# Side-chain changes in a minibinder against HypA

The site posed a mixed chemical problem: a binder had to satisfy the backbone hydrogen-bonding groups of a strand edge, cover nonpolar side chains on a neighboring helix, and accommodate charges of both signs. The target was the hydrogenase maturation nickel metallochaperone HypA from Butyricicoccus. All structures and binding outcomes described here were computed, not measured.

Target sequence: MHEGAVCREILLIAERAAQQHGIRDITGITLAVGAQSCVNPAQLQFFFEIAKQGTQASHAVLTIEQDDTITGARQEFVRGIEGD

Starting 94-residue minibinder: QALDPDGDFAIRANPFRLRNADGEEEYVILFELERFPPNSDEPEWDFLLRTEWPADADPEEVAREMARLLARYGRRTKVEFEFDGGEPRRFDDD

Computed backbone of the complex, before any changes:
């Protein structure tokens, strides 16, 4: 399940960054997707709402941005987080 | 993490923004290692090494250091580097 795996990696990256920088509650996560991405945004949002429960990102809004400058095999990148 | 010792690997340098509730921003560079089978239909979404560097770090210097770390763990594969989502560049162990 591709979107499920993407969600797990998004949360791993976000939580590690939050812990390293003293962010306790992640309120926003930004994901960039390229033109060659197989990710379905609506399906990713659905999986994210489930996967985020019980994590430091349980209140986070996932923002998915199209970035046509992305080339290469990987087409999805976490660009940043917001929180307190 | 399981590595395929015969596989190729990519190191990707991604700018990463951290923003707090006061609107203060910090930028770092996330360097992520993944298996890089260029002809694969489903690239691996695995990170074997993930390091964080200051935003002013030279991405090529960081990429060379990560290649050296891979060599120390007995990985003598070609390492390709991708910067800003672009095409991979290759570096060998120093």
């Amino acid at each position: 399940m591709h979107e499920g795996a993407v969600c797990r990696e998004i949360l791993l990256i976000a939580e590690r960054a939050a812990q390293q920088h003293g962010i306790r509650d992640i309120t926003g996560i930004t994901l960039a997707v390229g033109a060659q991405s197989c990710v379905n945004p609506a399906q990713l949002q659905f999986f994210f709402e489930i996967a985020k429960q019980g994590t430091q990102a349980s209140h986070a809004v996932l923002t998915i941005e199209q970035d046509d400058t992305i080339t290469g095999a990987r087409q999805e990148f976490v660009r940043g987080i917001e929180g307190d | 993490q399981a590595l395929d010792p015969d596989g190729d690997f990519a190191i990707r340098a991604n700018p990463f923004r951290l923003r707090n509730a006061d609107g203060e921003e910090e930028y770092v560079i996330l360097f992520e290692l993944e298996r890089f089978p260029p002809n694969s239909d489903e690239p691996e979404w695995d990170f074997l090494l993930r390091t964080e560097w200051p935003a002013d770090a030279d991405p090529e210097e960081v990429a060379r250091e990560m290649a050296r770390l891979l060599a120390r763990y007995g990985r003598r594969t070609k390492v390709e580097f991708e910067f800003d989502g672009g095409e991979p560049r290759r570096f060998d162990d120093d």

In the starting model, the binder's first strand paired with the target backbone at Arg79, Ile81 and Gly83. Each variant was compared with its parent sequence, the best design up to that point. Mutations always refer to the binder.

## 1. p.Phe16Trp and p.Trp45Ser

Binder Phe16, on the first strand, lay against target Ile13, Ala17 and Val78 through Ile81, while loop residue Trp45 touched target Glu9, Arg74 and Glu76. The variant was a poorer predicted binder. It had no reliable docked structure; tryptophan may have crowded position 16, but neither mutation was isolated.

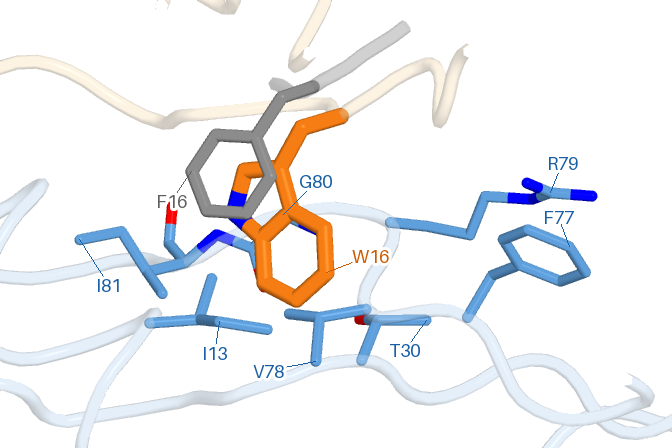
The p.Phe16Trp site near target Ile13 and Phe77 through Ile81, overlaid on the parent's pose, with the old side chain gray, the new one orange and target residues blue. Each close-up shows one of several predicted models, with close polar atoms joined by dashes; a bond that most other predictions lack is treated as absent in the text.

## 2. p.Leu18Ala and p.Glu52Ser

Binder Leu18, on the first strand, contacted target Ala17, His21 and Ile81, and third-strand Glu52 hydrogen-bonded to that histidine. Shortening both gave a poorer predicted binder. Its placement was uncertain, plausibly because smaller side chains could not reach the target helix.

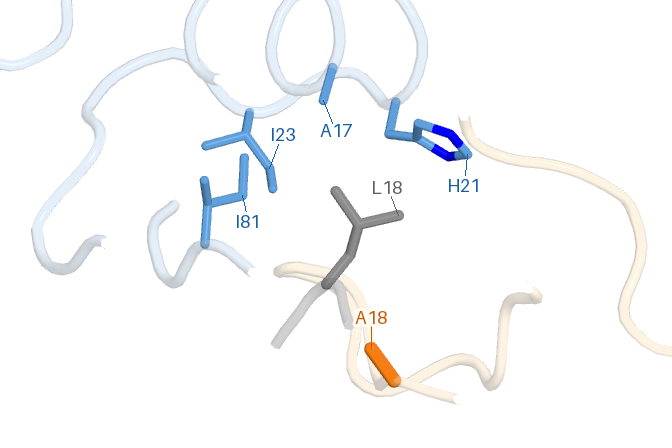
The p.Leu18Ala site with target Ala17, His21, Ile23 and Ile81, overlaid on the parent's pose.

## 3. p.Pro15Trp and p.Glu82Tyr

Binder Pro15, on the first strand, grazed target Val78 and Arg79; fourth-strand Glu82 grazed target Thr71 and Gly72. This variant, too, was a poorer predicted binder. No dependable complex emerged, and the two aromatic rings may have been too bulky for these margins.

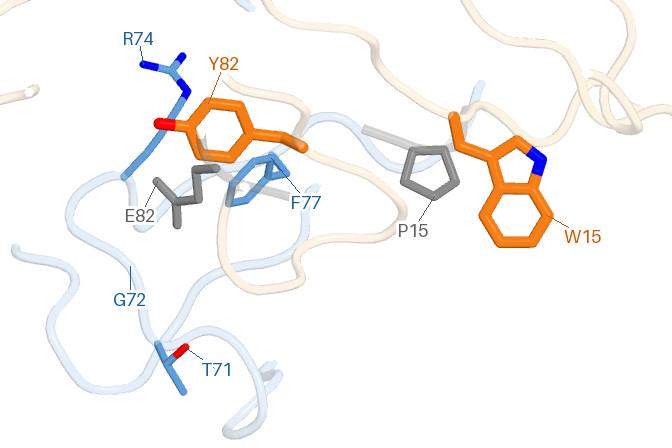
The p.Pro15Trp and p.Glu82Tyr mutations with target Thr71, Gly72, Arg74 and Phe77.

## 4. p.Trp45Gln

The binder's Trp45 rested against target Glu9, Arg74 and Glu76. Glutamine there made a far better predicted binder, which became the parent sequence.

Gln45 had no persistent target contact. Binder Gly85 gained a backbone hydrogen bond with target Gly72, while binder Arg12 left target Phe77. Removing a large ring from among charged residues may have let the binder settle more favorably. Serine had also removed it in variant 1, but alongside a second mutation.

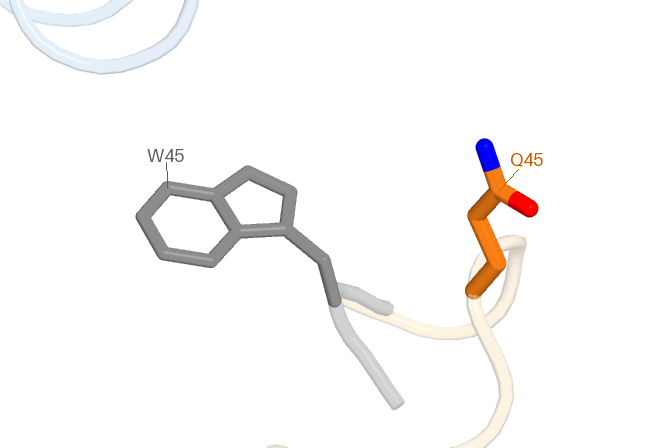
The p.Trp45Gln site, with the old binder overlaid on the new pose and no target residue close enough to draw.

## 5. p.Pro43Met

Pro43 sat in a binder loop without lasting target contact. The mutation produced a far poorer predicted binder. Its docking was unresolved, and interface contacts did not explain the loss.

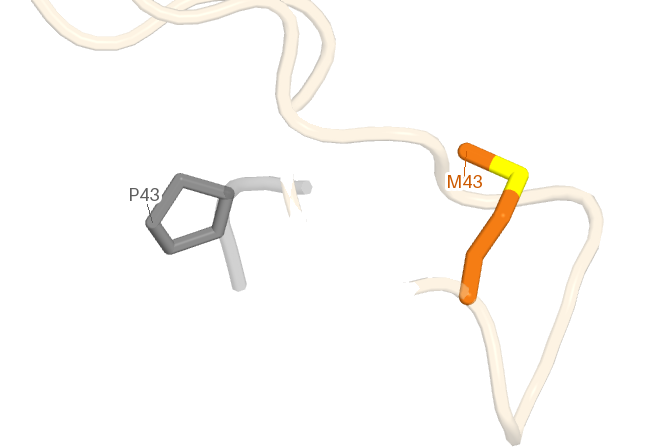
The p.Pro43Met site, overlaid on the parent's pose, with no target residue close enough to draw.

## 6. p.Pro15Val, p.Asn20Lys and p.Pro43Met

On the binder's first strand, Pro15 brushed target Arg79 and Asn20 brushed target Gly83; Pro43 stood clear. Together the mutations gave a better predicted binder, and all were carried forward.

Lys20 hydrogen-bonded to the backbone of target His21 and lay against target Ile23, as suits a long nonpolar stem with a charged tip. Val15 remained marginal and Met43 remained out of contact. Binder Ala21 gained contact with target Asp84 and binder Glu82 bonded to the target Arg74 backbone, while binder Asp84 lost a salt bridge with target Arg79. Lys20 was a plausible but unisolated contributor, and methionine's effect evidently depended on context.

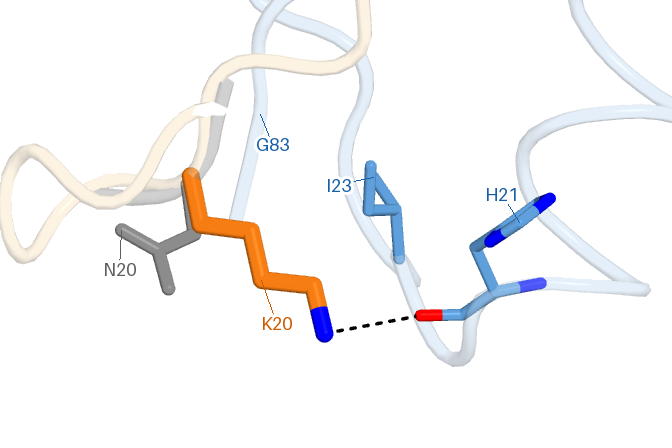
The p.Asn20Lys site with target His21, Ile23 and Gly83.

## 7. p.Glu82Asp, p.Asp84Asn and p.Glu87Leu

Binder Glu82 touched target Gly72 and hydrogen-bonded to the backbone of target Ala73 and Arg74. Binder loop residues Asp84 and Glu87 skimmed target Phe77 and Thr71, respectively. The result was a much poorer predicted binder. It lacked a credible pose, perhaps because the shorter aspartate could not reach the target backbone, although two negative charges were also removed.

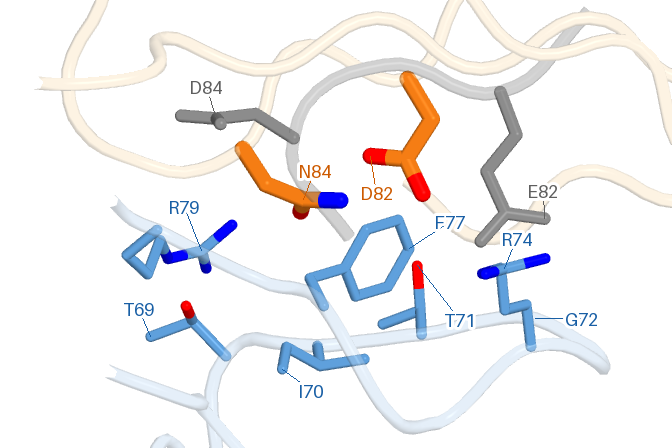
The p.Glu82Asp and p.Asp84Asn mutations with target Thr69 through Gly72, Arg74, Phe77 and Arg79.

## 8. p.Phe16Tyr, p.Glu34Met and p.Arg50Glu

Binder Phe16 lay between the target's helix and strand, second-strand Glu34 formed a salt bridge with target Arg74, and third-strand Arg50 touched target Ile13. The combination was a far poorer predicted binder. No trustworthy complex was obtained. A buried hydroxyl, a lost salt bridge or a new acid near target Glu9 could each have contributed.

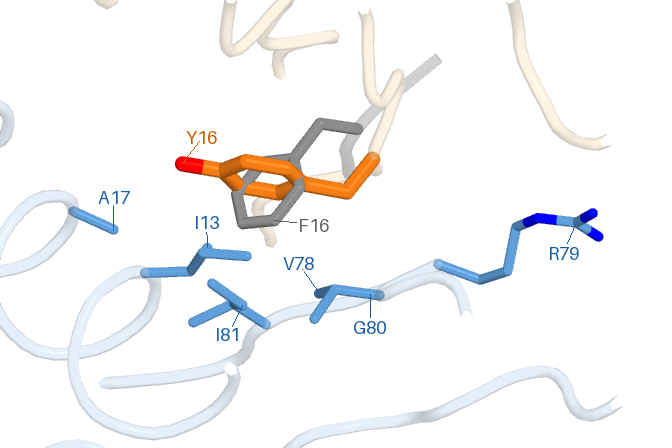
The p.Phe16Tyr site with target Ile13, Ala17 and Val78 through Ile81.

## 9. p.Phe16Val and p.Phe47Trp

Binder Phe16 still contacted target Ile13, Ala17 and Val78 through Ile81, and loop residue Phe47 touched target Glu9 and Arg74. The pair yielded a better predicted binder and was adopted into the parent sequence.

Val16 touched only target Ile81, and Trp47 had no stable contact. Binder Leu30 now met target Ile13, while binder Arg17 lost its hydrogen bond to target Thr30. A compact, strand-favoring valine may have let the surfaces fit together better, consistent with the larger rings in variants 1 and 8, but the credit could not be divided.

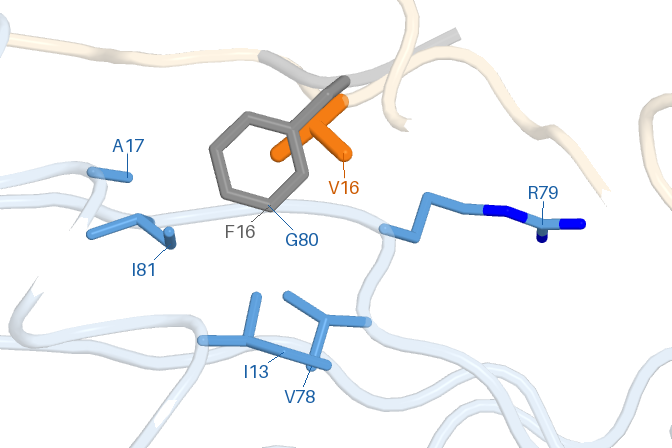
The p.Phe16Val site with target Ile13, Ala17 and Val78 through Ile81.

## 10. p.Leu18Val, p.Val28Gly and p.Tyr73Arg

Binder Leu18 contacted target His21 and Ile81, second-strand Val28 grazed that histidine, and helical Tyr73 had no consistent target contact. This was a far poorer predicted binder.

Val18 kept both contacts and added target Ile23; Gly28 stayed marginal and Arg73 stayed clear. Binder Asp84 regained its salt bridge with target Arg79. However, binder Val16 left target Ile81, binder Arg17 and Arg50 lost salt bridges with target Glu82 and Glu9, and binder Glu32 approached the like-charged target Glu9. These shifts suggested a less favorable seating of the sheet.

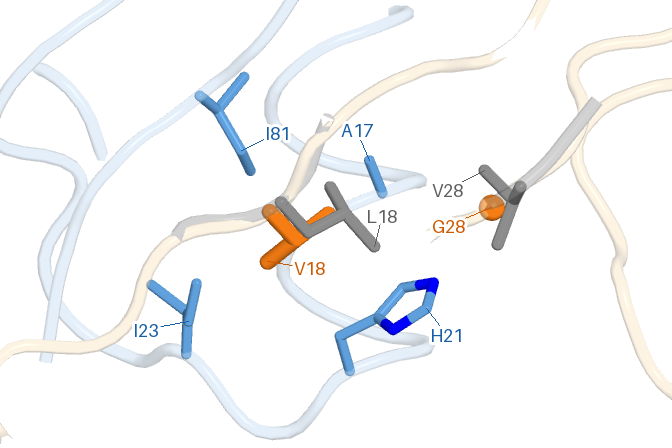
The p.Leu18Val and p.Val28Gly mutations with target Ala17, His21, Ile23 and Ile81.

## 11. p.Leu18Val and p.Glu82Leu

Binder Leu18 rested on target His21 and Ile81, and binder Glu82 engaged the target loop from Gly72 to Arg74. A much poorer predicted binder resulted. Its pose was indeterminate. Leucine's side chain could not replace glutamate's hydrogen bonds, though the valine may also have mattered.

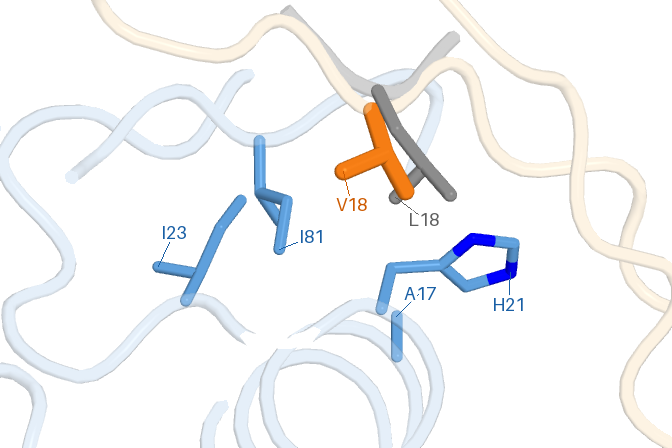
The p.Leu18Val site with target Ala17, His21, Ile23 and Ile81.

## 12. p.Leu18Val

Here the only residue changed was binder Leu18, which lay against target His21 and Ile81. Valine alone made a far poorer predicted binder.

Val18 retained both partners, and binder Lys20 and Glu26 gained contact with target His21, so the contacts offered no clear explanation. Leucine's extra reach may have filled the space better, a reading that also fitted the alanine in variant 2.

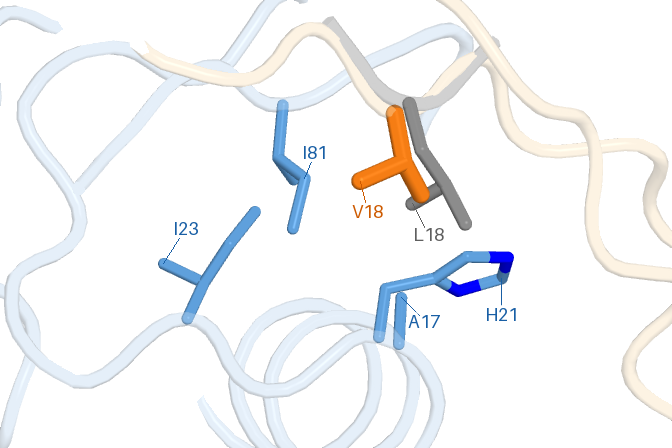
The p.Leu18Val mutation beside target Ala17, His21, Ile23 and Ile81.

## 13. p.Arg17His, p.Gly85Trp and p.Gly86Ser

Binder Arg17 paired through its backbone with target Arg79 and Ile81, touched target Gly80 and formed a salt bridge with target Glu82. In a binder loop, Gly85 made backbone hydrogen bonds with target Thr71 and Gly72, which Gly86 brushed. The variant was a much poorer predicted binder. It could not be placed reliably; histidine probably forfeited the salt bridge, and replacing the glycines may have distorted the loop.

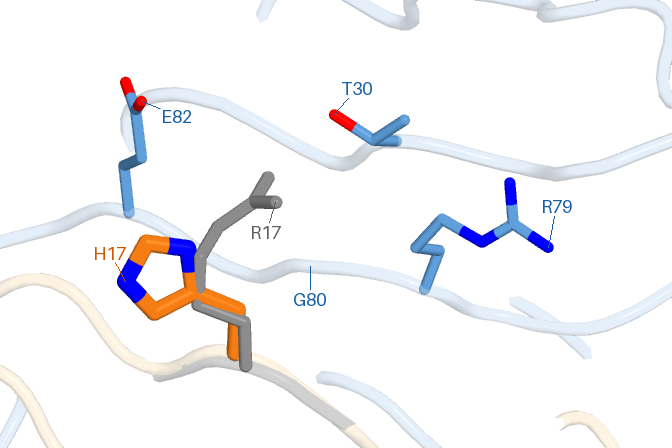
The p.Arg17His site with target Thr30, Arg79, Gly80 and Glu82.

## 14. p.Arg12Gln, p.Arg19Asp and p.Lys20Met

Along the binder's first strand, Arg12 touched target Arg74, Arg19 paired with target Ile81 and Gly83 while contacting target Glu82, and Lys20 engaged target His21 and Ile23. Removing these positive charges gave a far poorer predicted binder. Docking was inconclusive, but Asp19 may have repelled target Glu82, and methionine could not donate lysine's hydrogen bond.

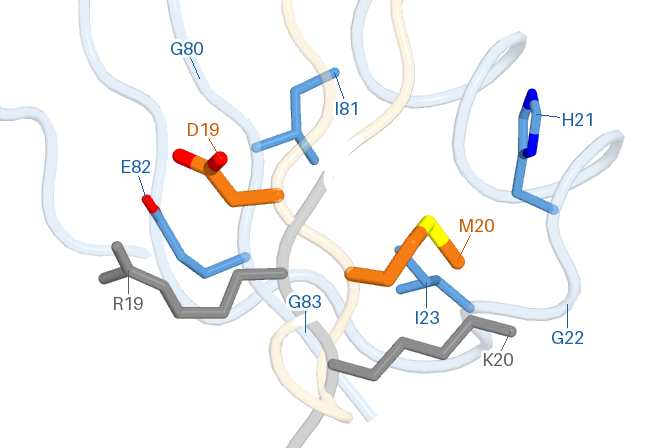
The p.Lys20Met and p.Arg19Asp mutations with target His21 through Ile23 and Gly80 through Gly83, overlaid on the parent's pose.

## 15. p.Val28Gly

Binder Val28 made only glancing contact with target His21. With glycine there, the design was a far poorer predicted binder.

Gly28 had no lasting target contact, binder Glu26 met target His21, and binder Arg50 lost its salt bridge with target Glu9, as in variant 10. Glycine favors strands poorly, so valine had probably been supporting the sheet.

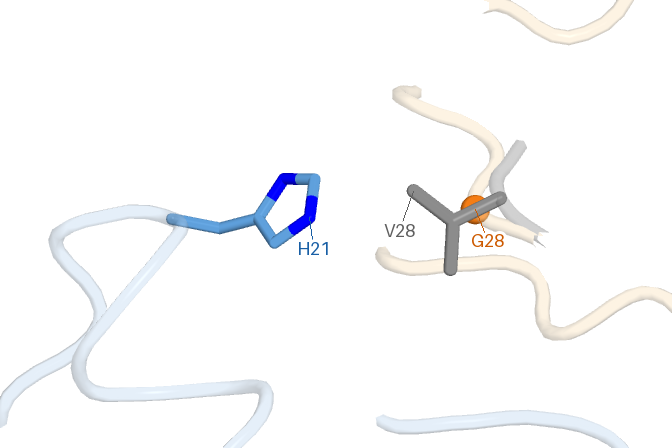
The p.Val28Gly site with target His21.

## 16. p.Phe9Tyr and p.Asp84Arg

Binder Phe9, on the first strand, had no regular target contact, and binder Asp84 skimmed target Phe77. These mutations made a much poorer predicted binder. No convincing pose was found. Arginine may have been repelled by target Arg79, an occasional partner of the aspartate, though the tyrosine could not be excluded.

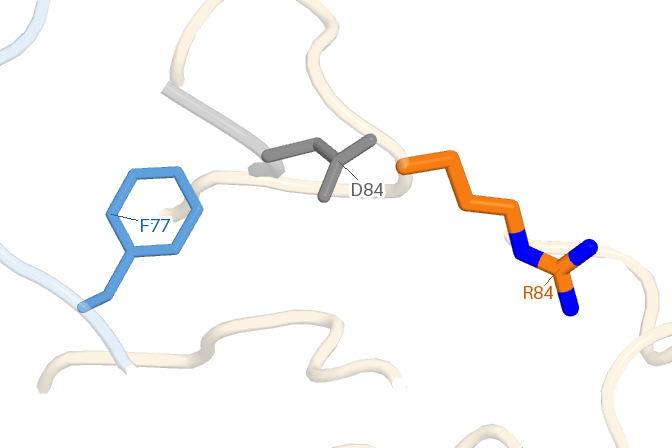
The p.Asp84Arg site with target Phe77, overlaid on the parent's pose.

## 17. p.Ala13Pro and p.Glu52Gln

Binder Ala13, on the first strand, grazed target Arg74, and binder Glu52 hydrogen-bonded to target His21. The outcome was a far poorer predicted binder. The complex was ill-defined; proline may have disrupted the strand, or neutral glutamine may have been a weaker partner for histidine.

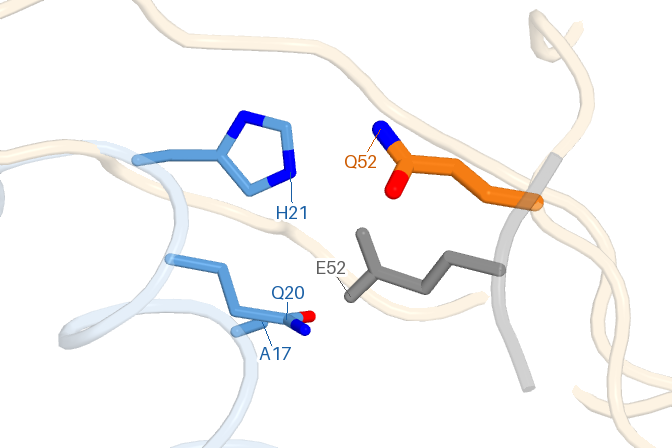
The p.Glu52Gln site with target Ala17, Gln20 and His21, overlaid on the parent's pose.

## The best design and what the target favored

Variant 9 was the best design, a far better predicted binder than the start, with a confidently modelled interface. It carried p.Pro15Val, p.Phe16Val, p.Asn20Lys, p.Pro43Met, p.Trp45Gln and p.Phe47Trp.

Final sequence: QALDPDGDFAIRANVVRLRKADGEEEYVILFELERFPPNSDEMEQDWLLRTEWPADADPEEVAREMARLLARYGRRTKVEFEFDGGEPRRFDDD

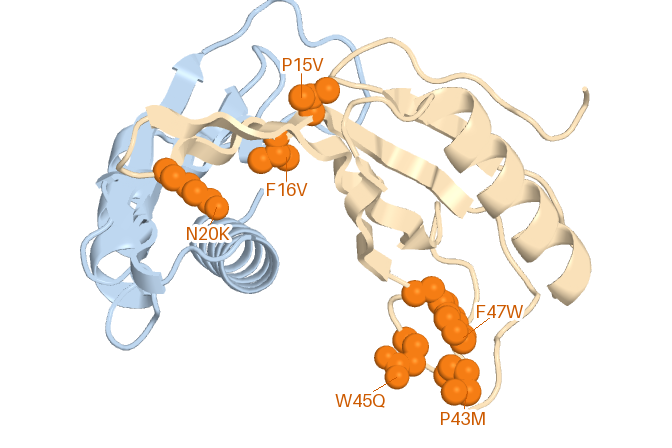
The whole final complex, with the target pale blue, the binder pale orange and side chains that differ from the start as orange spheres.

The predictions favored backbone pairing of binder residues 17, 19 and 21 with target Arg79, Ile81 and Gly83, and of binder Gly85 with target Thr71 and Gly72. Aliphatic side chains suited the nonpolar patch: binder Val16 and Leu18 on target Ile81, and Leu30 on target Ile13, with Val28 apparently supporting the sheet.

Around that patch, the best model placed binder Arg17, Arg50 and Glu32 opposite target Glu82, Glu9 and Arg74, respectively. Binder Glu26, Glu52 and Lys20 hydrogen-bonded to target His21, and binder Glu82 reached the backbone of target Ala73 and Arg74.

Single mutations favored glutamine over tryptophan at binder position 45, and argued against valine at 18, glycine at 28 and an unaccompanied methionine at 43. Combined mutations argued more tentatively against larger rings at 16, replacing Glu82 or the loop glycines, and reversing charges at 19, 50 or 84.